The target is a DUF1801 domain-containing protein from a Euryarchaeota archaeon.

Target sequence: MKNDKFVFLWSQIVELVKLECEGLNIIREQPGDLRIETLEGRPFVTIRIQRRHVGVYLLPLYYHQHLITKYIDELRKGKTTLYFTQNTNVDEVEIRNLIQNCRTMIGRY

Starting minibinder sequence: HSSSSSSSSSELLEEWRRARRRLMNSREQFLRMMAEGGLSAEEVMRMAEQIAEQRQELVKAAIEVLAAQ

Predicted structure:
């Protein structure tokens, strides 16, 4: 799928997320597909270009939904997936805070 | 018909990685200089424009990788 907005949007989100993932295992990083695990090999975050959105999949959210703010909840589809589209206002502080809070849950999901 | 072998998938991915590294380095430098202070408005604008250009190059390289898949 070729979509300049999704490639830019994906890249933007990846930059923000990686700032908060120092020391974790990047097990895949290609255009349109970032996958990061904990040091014990458990999924942490996956960011993929999909047909009509950029998906951010955060396994910690399945177990720790108290981390979800109103902004995040409006992006959420299901328990662990955030949908970003071309019309999404990307709030850098909210995204970085969510990732950092999820990181504090490592070992507890 | 363009040459189907103009760049291999591994070469395209390496170009994308270089563009990514370049952008990351410029962004880190910009953030450091903003935190230290002392930049003029013109210097801030010039650095922001450079980063925007590097993001466009990164996106272009990423599109080429995806197109080759």

Binding was never measured; all structures and outcomes described here are computed predictions.

## Trial 1: position 63

The first mutation changed isoleucine 63 to phenylalanine in the binder's second helix, where Ile63 rested against the target's Asp4 and Val7. Predicted binding deteriorated sharply. The variant could not be placed reliably on the target, perhaps because a rigid ring fitted poorly where a branched aliphatic group had been.

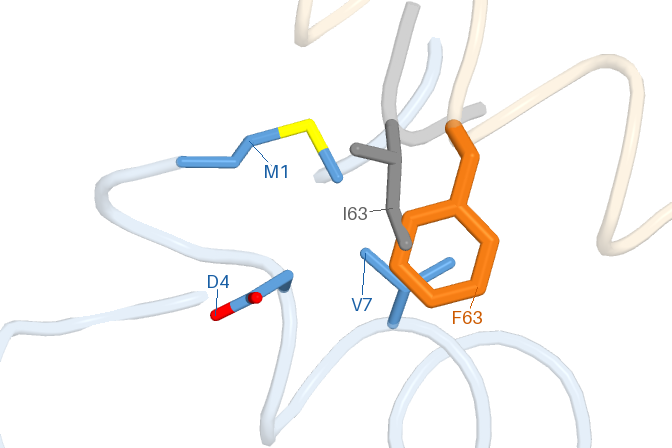
Isoleucine 63 (gray) to phenylalanine (orange), with the target's Met1, Asp4 and Val7 (blue). Throughout, dashed lines are the polar contacts of just the one model drawn; a bond that most other predictions lack is treated as absent in the text.

## Trial 2: position 63

The same contact with the target's Asp4 and Val7 was altered by mutating isoleucine 63 to lysine. This variant was dropped, as it was expected to bind worse. Its placement was again uncertain. Although lysine could in principle pair with Asp4, the site seemed to prefer a compact hydrophobic group.

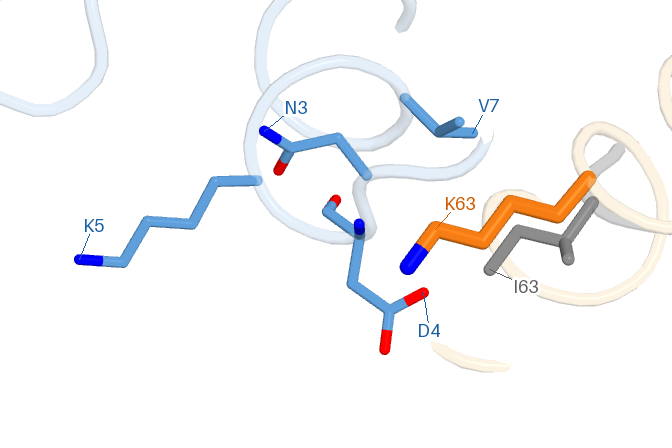
Isoleucine 63 to lysine, overlaid on the earlier pose, with the target's Asp4, Lys5 and Val7.

## Trial 3: position 16

In the binder's first helix, mutating tryptophan 16 to methionine replaced a ring that touched the target's Trp10, Glu29, Gln30 and Pro31. Relative to the starting design, computed binding weakened greatly. No dependable arrangement emerged, suggesting that a slender, flexible chain could not replace the broad indole surface.

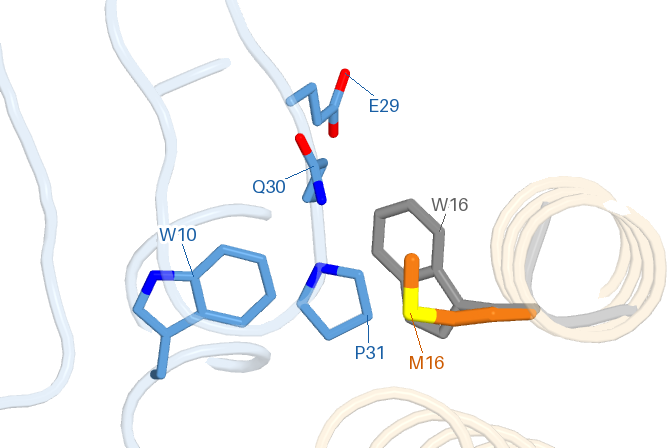
Tryptophan 16 to methionine, overlaid on the earlier pose, with the target's Trp10, Glu29, Gln30 and Pro31.

## Trial 4: position 12

Mutating leucine 12 to lysine altered a first-helix residue with no consistent target contact. Predicted binding improved, and this became the best design so far. Lys12 made no consistent contact either, while the binder's Arg55 stopped touching the target's Phe8. The contacts did not explain the gain.

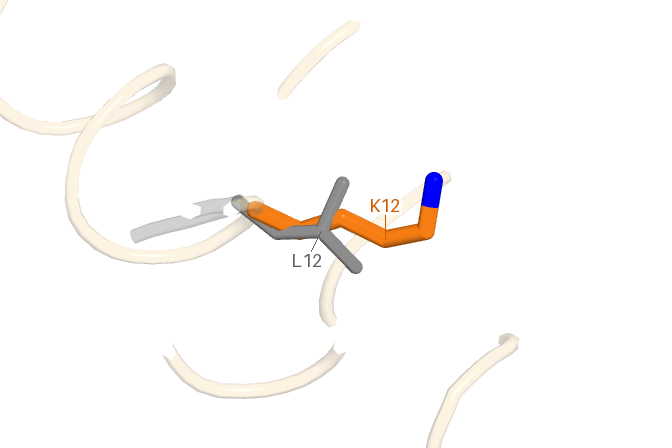
Leucine 12 to lysine, with no target residue close enough to draw.

## Trial 5: position 27

Mutating arginine 27 to glutamate reversed the charge of a first-helix residue that lay against the target's Glu15 and formed a salt bridge with it. The variant was set aside as a weaker predicted binder. Glu27 put a negative charge close to Glu15, probably replacing attraction with repulsion.

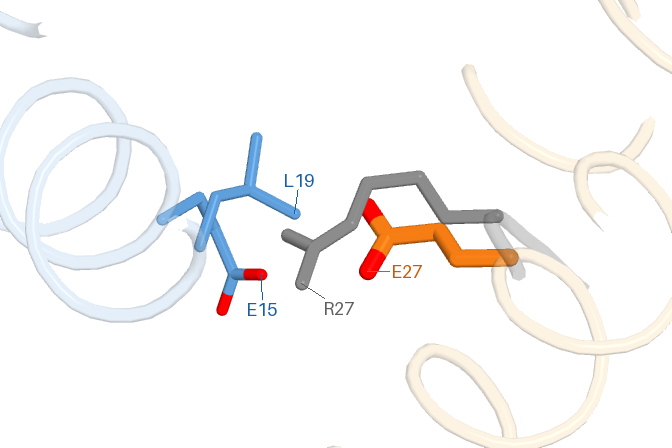
Arginine 27 to glutamate, with the target's Glu15 and Leu19.

## Trial 6: position 59

In the second helix, mutating valine 59 to tryptophan enlarged a side chain that sat against the target's Val7 and Phe8. Modelled binding fell below that of the best design so far. Trp59 retained the Phe8 contact but lost Val7, suggesting that the bulky ring fitted this hydrophobic patch less snugly.

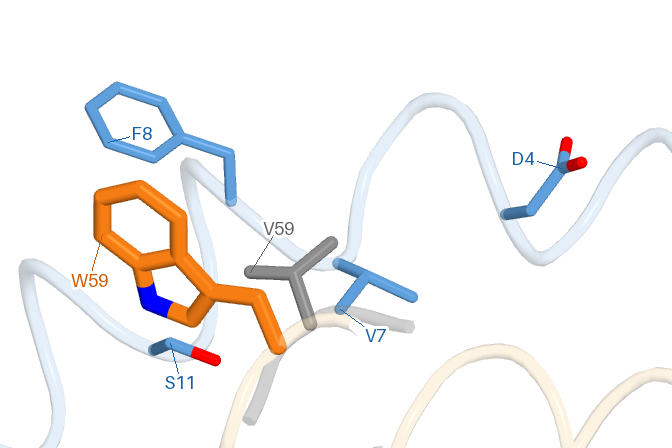
Valine 59 to tryptophan, with the target's Asp4, Val7, Phe8 and Ser11.

## Trial 7: position 55

Mutating arginine 55 to asparagine replaced the second-helix residue that formed a salt bridge with the target's Glu15. Predicted binding deteriorated markedly. Asn55 only grazed the target's Phe8; being short and neutral, it could not reproduce the bridge, which probably accounted for the loss.

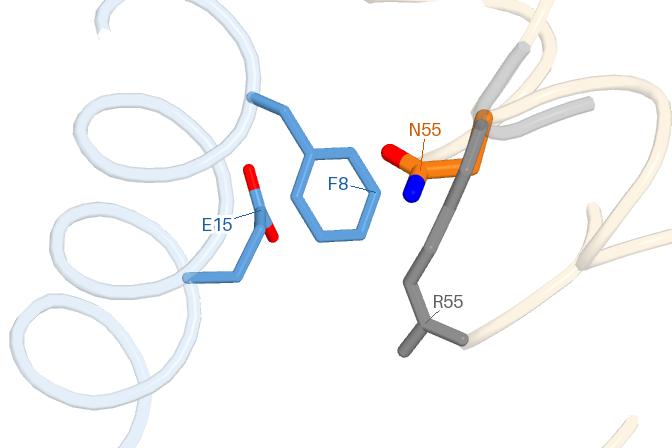
Arginine 55 to asparagine, with the target's Phe8 and Glu15.

## Trial 8: position 27

Mutating arginine 27 to leucine again changed the residue that touched the target's Glu15 and paired with its charge. This variant was expected to bind far better and was kept, together with Lys12.

Leu27 lay against Glu15 without a salt bridge, and other first-helix contacts appeared: the binder's Leu13 met the target's Gln30, its Arg17 hydrogen-bonded to the backbone of Glu29, and its Met24 reached Glu15. Leucine may have let the helix settle more closely, while the binder's Arg55 still supplied a charged partner for Glu15.

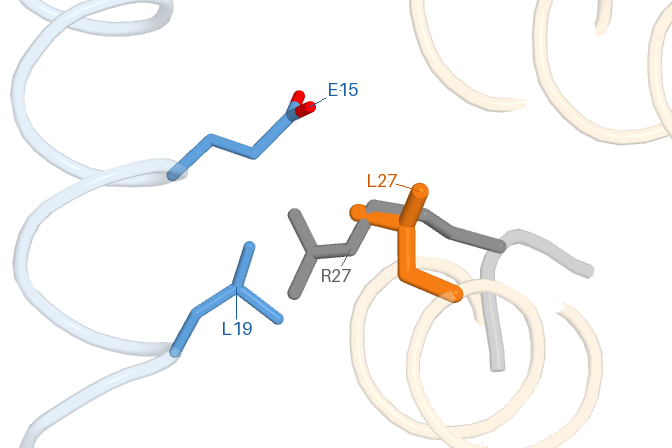
Arginine 27 to leucine, with the target's Glu15 and Leu19.

## Trial 9: position 13

Mutating leucine 13 to phenylalanine altered the binder's newly formed contact with the target's Gln30. Against the best design so far, computed binding was much weaker. The model found no convincing placement, possibly because the larger, flat side chain crowded the target's strand.

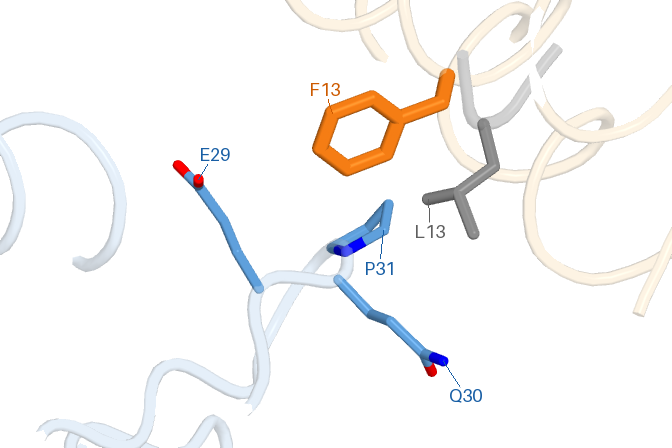
Leucine 13 to phenylalanine, with the target's Glu29, Gln30 and Pro31.

## Trial 10: position 16

Mutating tryptophan 16 to tyrosine put a different aromatic group in the site formed by the target's Trp10, Glu29, Gln30 and Pro31. Predicted binding declined steeply.

Tyr16 kept Trp10 and Pro31 and hydrogen-bonded to the target's Ser11, but it lost Glu29 and Gln30, and the binder shifted. The binder's Leu13 left Gln30, and its Met24 left the target's Lys18. Its Arg17 traded the backbone hydrogen bond for a salt bridge with Glu29, while approaching the like charge of Lys18. The full indole was apparently needed to hold the helix in register.

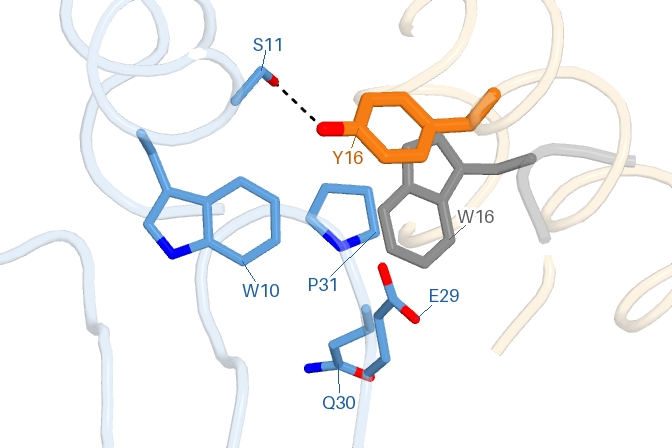
Tryptophan 16 to tyrosine, with the target's Trp10, Ser11, Glu29, Gln30 and Pro31.

## Trial 11: position 59

Mutating valine 59 to serine made the residue facing the target's Phe8 smaller and polar. The variant was discarded, with far poorer binding expected. Ser59 merely brushed the target's Asp4. Taken with the tryptophan result, this suggested that the position needed a hydrophobic group of modest size.

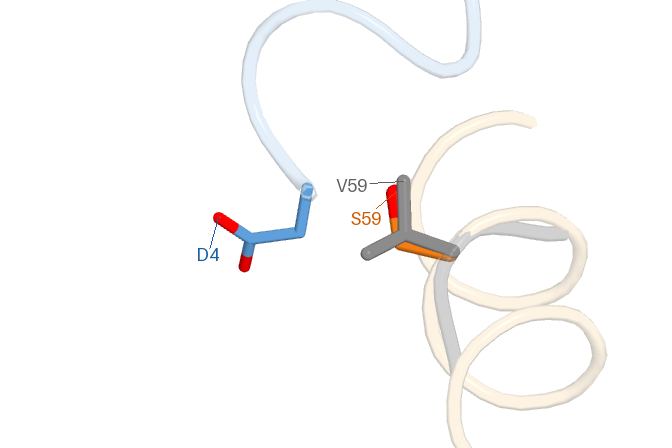
Valine 59 to serine, with the previous binder overlaid on the new pose and the target's Asp4 shown.

## Trial 12: position 27

Mutating leucine 27 to phenylalanine introduced a ring where Leu27 rested on the target's Glu15. Modelled binding dropped far below that of the best design so far, and the complex had no trustworthy arrangement. Hydrophobicity alone therefore seemed insufficient; leucine's size and shape probably mattered too.

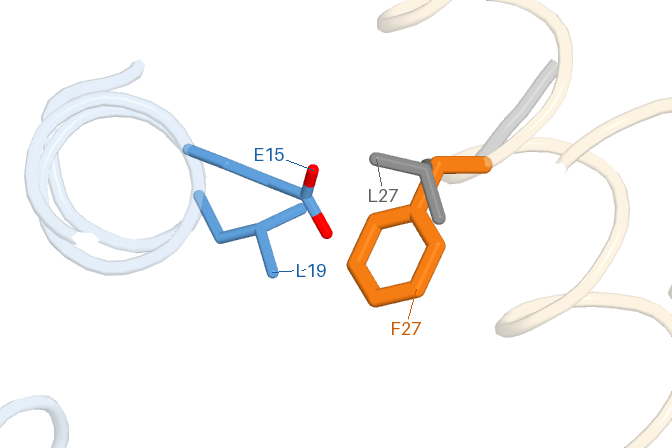
Leucine 27 to phenylalanine, overlaid on the earlier pose, with the target's Glu15 and Leu19.

## Trial 13: position 17

Mutating arginine 17 to lysine preserved the charge of the first-helix residue that hydrogen-bonded to the backbone of the target's Glu29. Predicted binding deteriorated severely, and the binder's position became uncertain. The bond may have depended on the reach and geometry of arginine's guanidinium group.

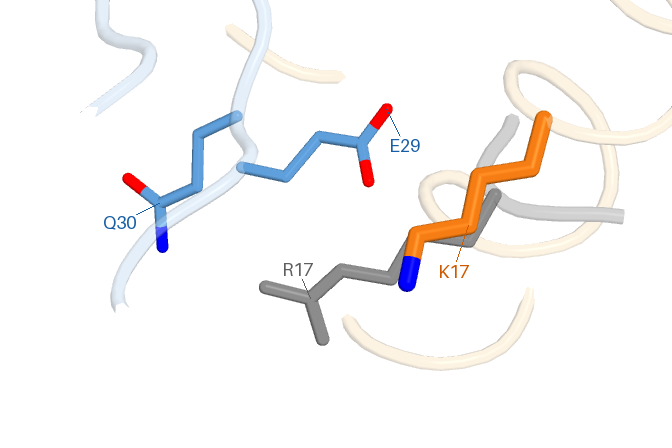
Arginine 17 to lysine, with the target's Glu29 and Gln30.

## Trial 14: position 16

Mutating tryptophan 16 to glutamate exchanged the ring touching the target's Trp10, Glu29, Gln30 and Pro31 for an acid. This variant was rejected as a much weaker predicted binder. It could not be positioned with confidence. Like methionine and tyrosine, glutamate lacked the indole's breadth, and it may also have been repelled by Glu29.

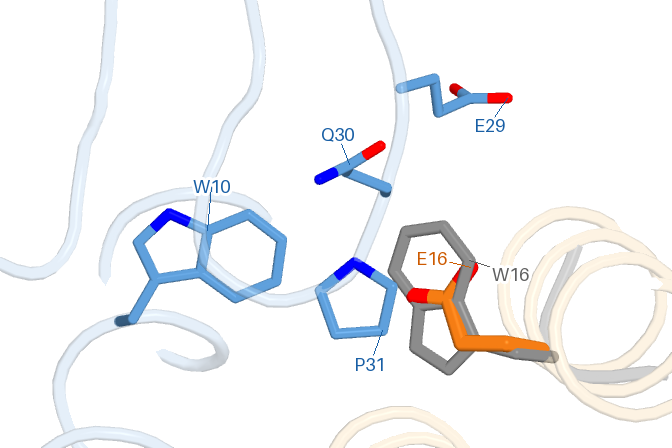
Tryptophan 16 to glutamate, overlaid on the earlier pose, with the target's Trp10, Glu29, Gln30 and Pro31.

## Trial 15: position 13

Mutating leucine 13 to glutamine made the residue beside the target's Gln30 polar. Relative to the best design so far, computed binding weakened greatly, with no reliable placement. Since phenylalanine had also fared poorly, the contact seemed to rely on both leucine's nonpolar character and its shape.

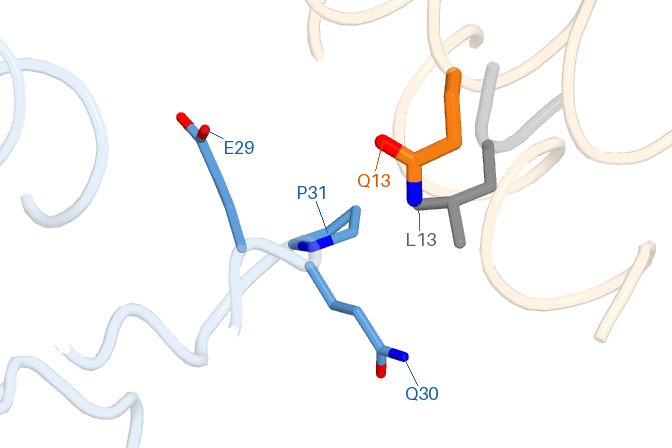
Leucine 13 to glutamine, with the target's Glu29, Gln30 and Pro31.

## Trial 16: position 55

Mutating arginine 55 to histidine again replaced the salt-bridge partner of the target's Glu15. Predicted binding worsened considerably. His55 touched the target's Phe8, Ser11 and Gln12, but the bridge disappeared and the binder's Leu27 also lost Glu15. As with asparagine, a shorter, largely neutral side chain appeared unable to anchor this region.

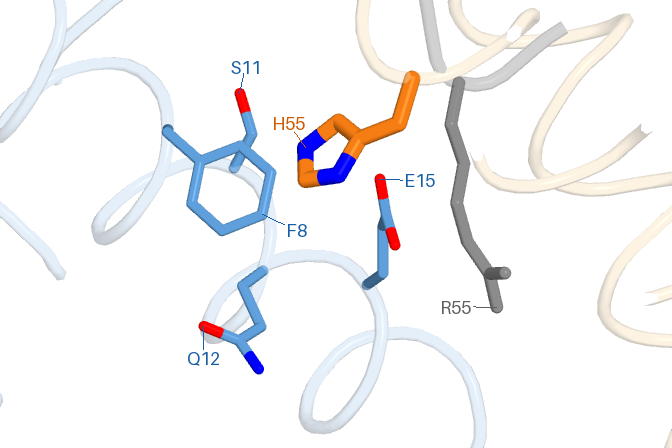
Arginine 55 to histidine, with the target's Phe8, Ser11, Gln12 and Glu15.

## Trial 17: position 48

Mutating alanine 48 to glutamine changed a second-helix residue with no persistent target contact. The variant was expected to bind better and was retained, alongside Lys12 and Leu27. Gln48 made no lasting contact either, so the interface offered no explanation.

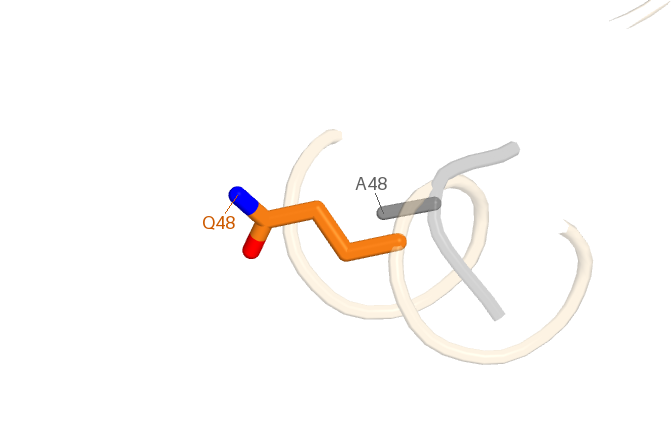
Alanine 48 to glutamine, with no target residue close enough to draw.

## Trial 18: position 58

Mutating leucine 58 to phenylalanine altered another second-helix residue without a consistent target contact. Modelled binding was far weaker than for the best design so far.

Phe58 reached the target's Ser11, but the first helix's contacts changed. The binder's Arg17 lost its backbone hydrogen bond, and its Met24 left the target's Glu15. Its Arg20 moved from the target's Val14 to a salt bridge with Glu29, close to the like-charged Lys18. The added bulk may have disturbed the seating of that helix.

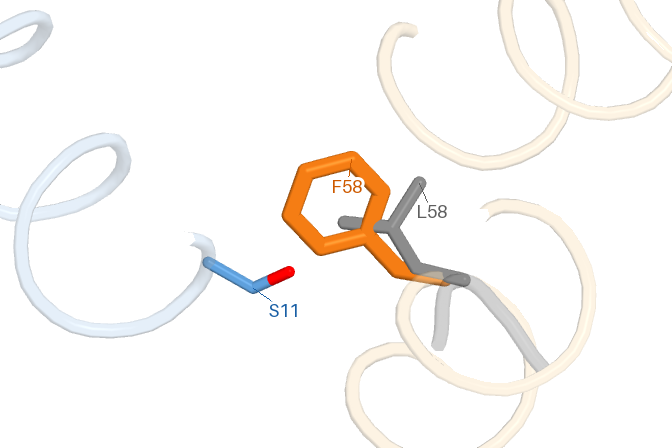
Leucine 58 to phenylalanine, with the target's Ser11.

## The final design and the target's preferences

The best design overall came from trial 17 and carried leucine 12 to lysine, arginine 27 to leucine and alanine 48 to glutamine. It was predicted to bind far better than the starting design, with a confidently modelled interface.

Final sequence: HSSSSSSSSSEKLEEWRRARRRLMNSLEQFLRMMAEGGLSAEEVMRMQEQIAEQRQELVKAAIEVLAAQ

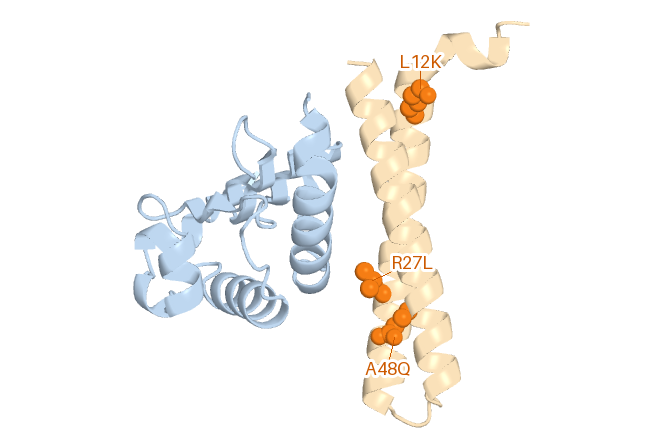
The final complex, with the target pale blue, the binder pale orange and the mutated side chains as orange spheres.

In the binder's first helix, the predictions favored tryptophan at 16 across the target's Trp10 and Glu29 to Pro31, flanked by leucine at 13 against Gln30 and arginine at 17 bonding to the Glu29 backbone. At the target's Glu15, they favored leucine at binder position 27 and a salt bridge from arginine at 55. The second helix did best with aliphatic groups: valine at 59 against the target's Phe8, and isoleucine at 63 against Asp4 and Val7.

The binder's Arg20, Met24 and Leu31 together covered the target's Val14, Glu15, Lys18 and Leu19, while its Ala62, Val65 and Leu66 surrounded Pro31, but none of these was varied. Away from the interface, polar residues at 12 and 48 helped for unexplained reasons.

The predictions disfavored aromatic replacements at binder positions 13, 27, 58, 59 and 63, polar replacements at 13, 59 and 63, and an acid facing the target's Glu15. Even conservative changes at 16 and 17 were costly, and new contacts did not appear to compensate for losing the established ones.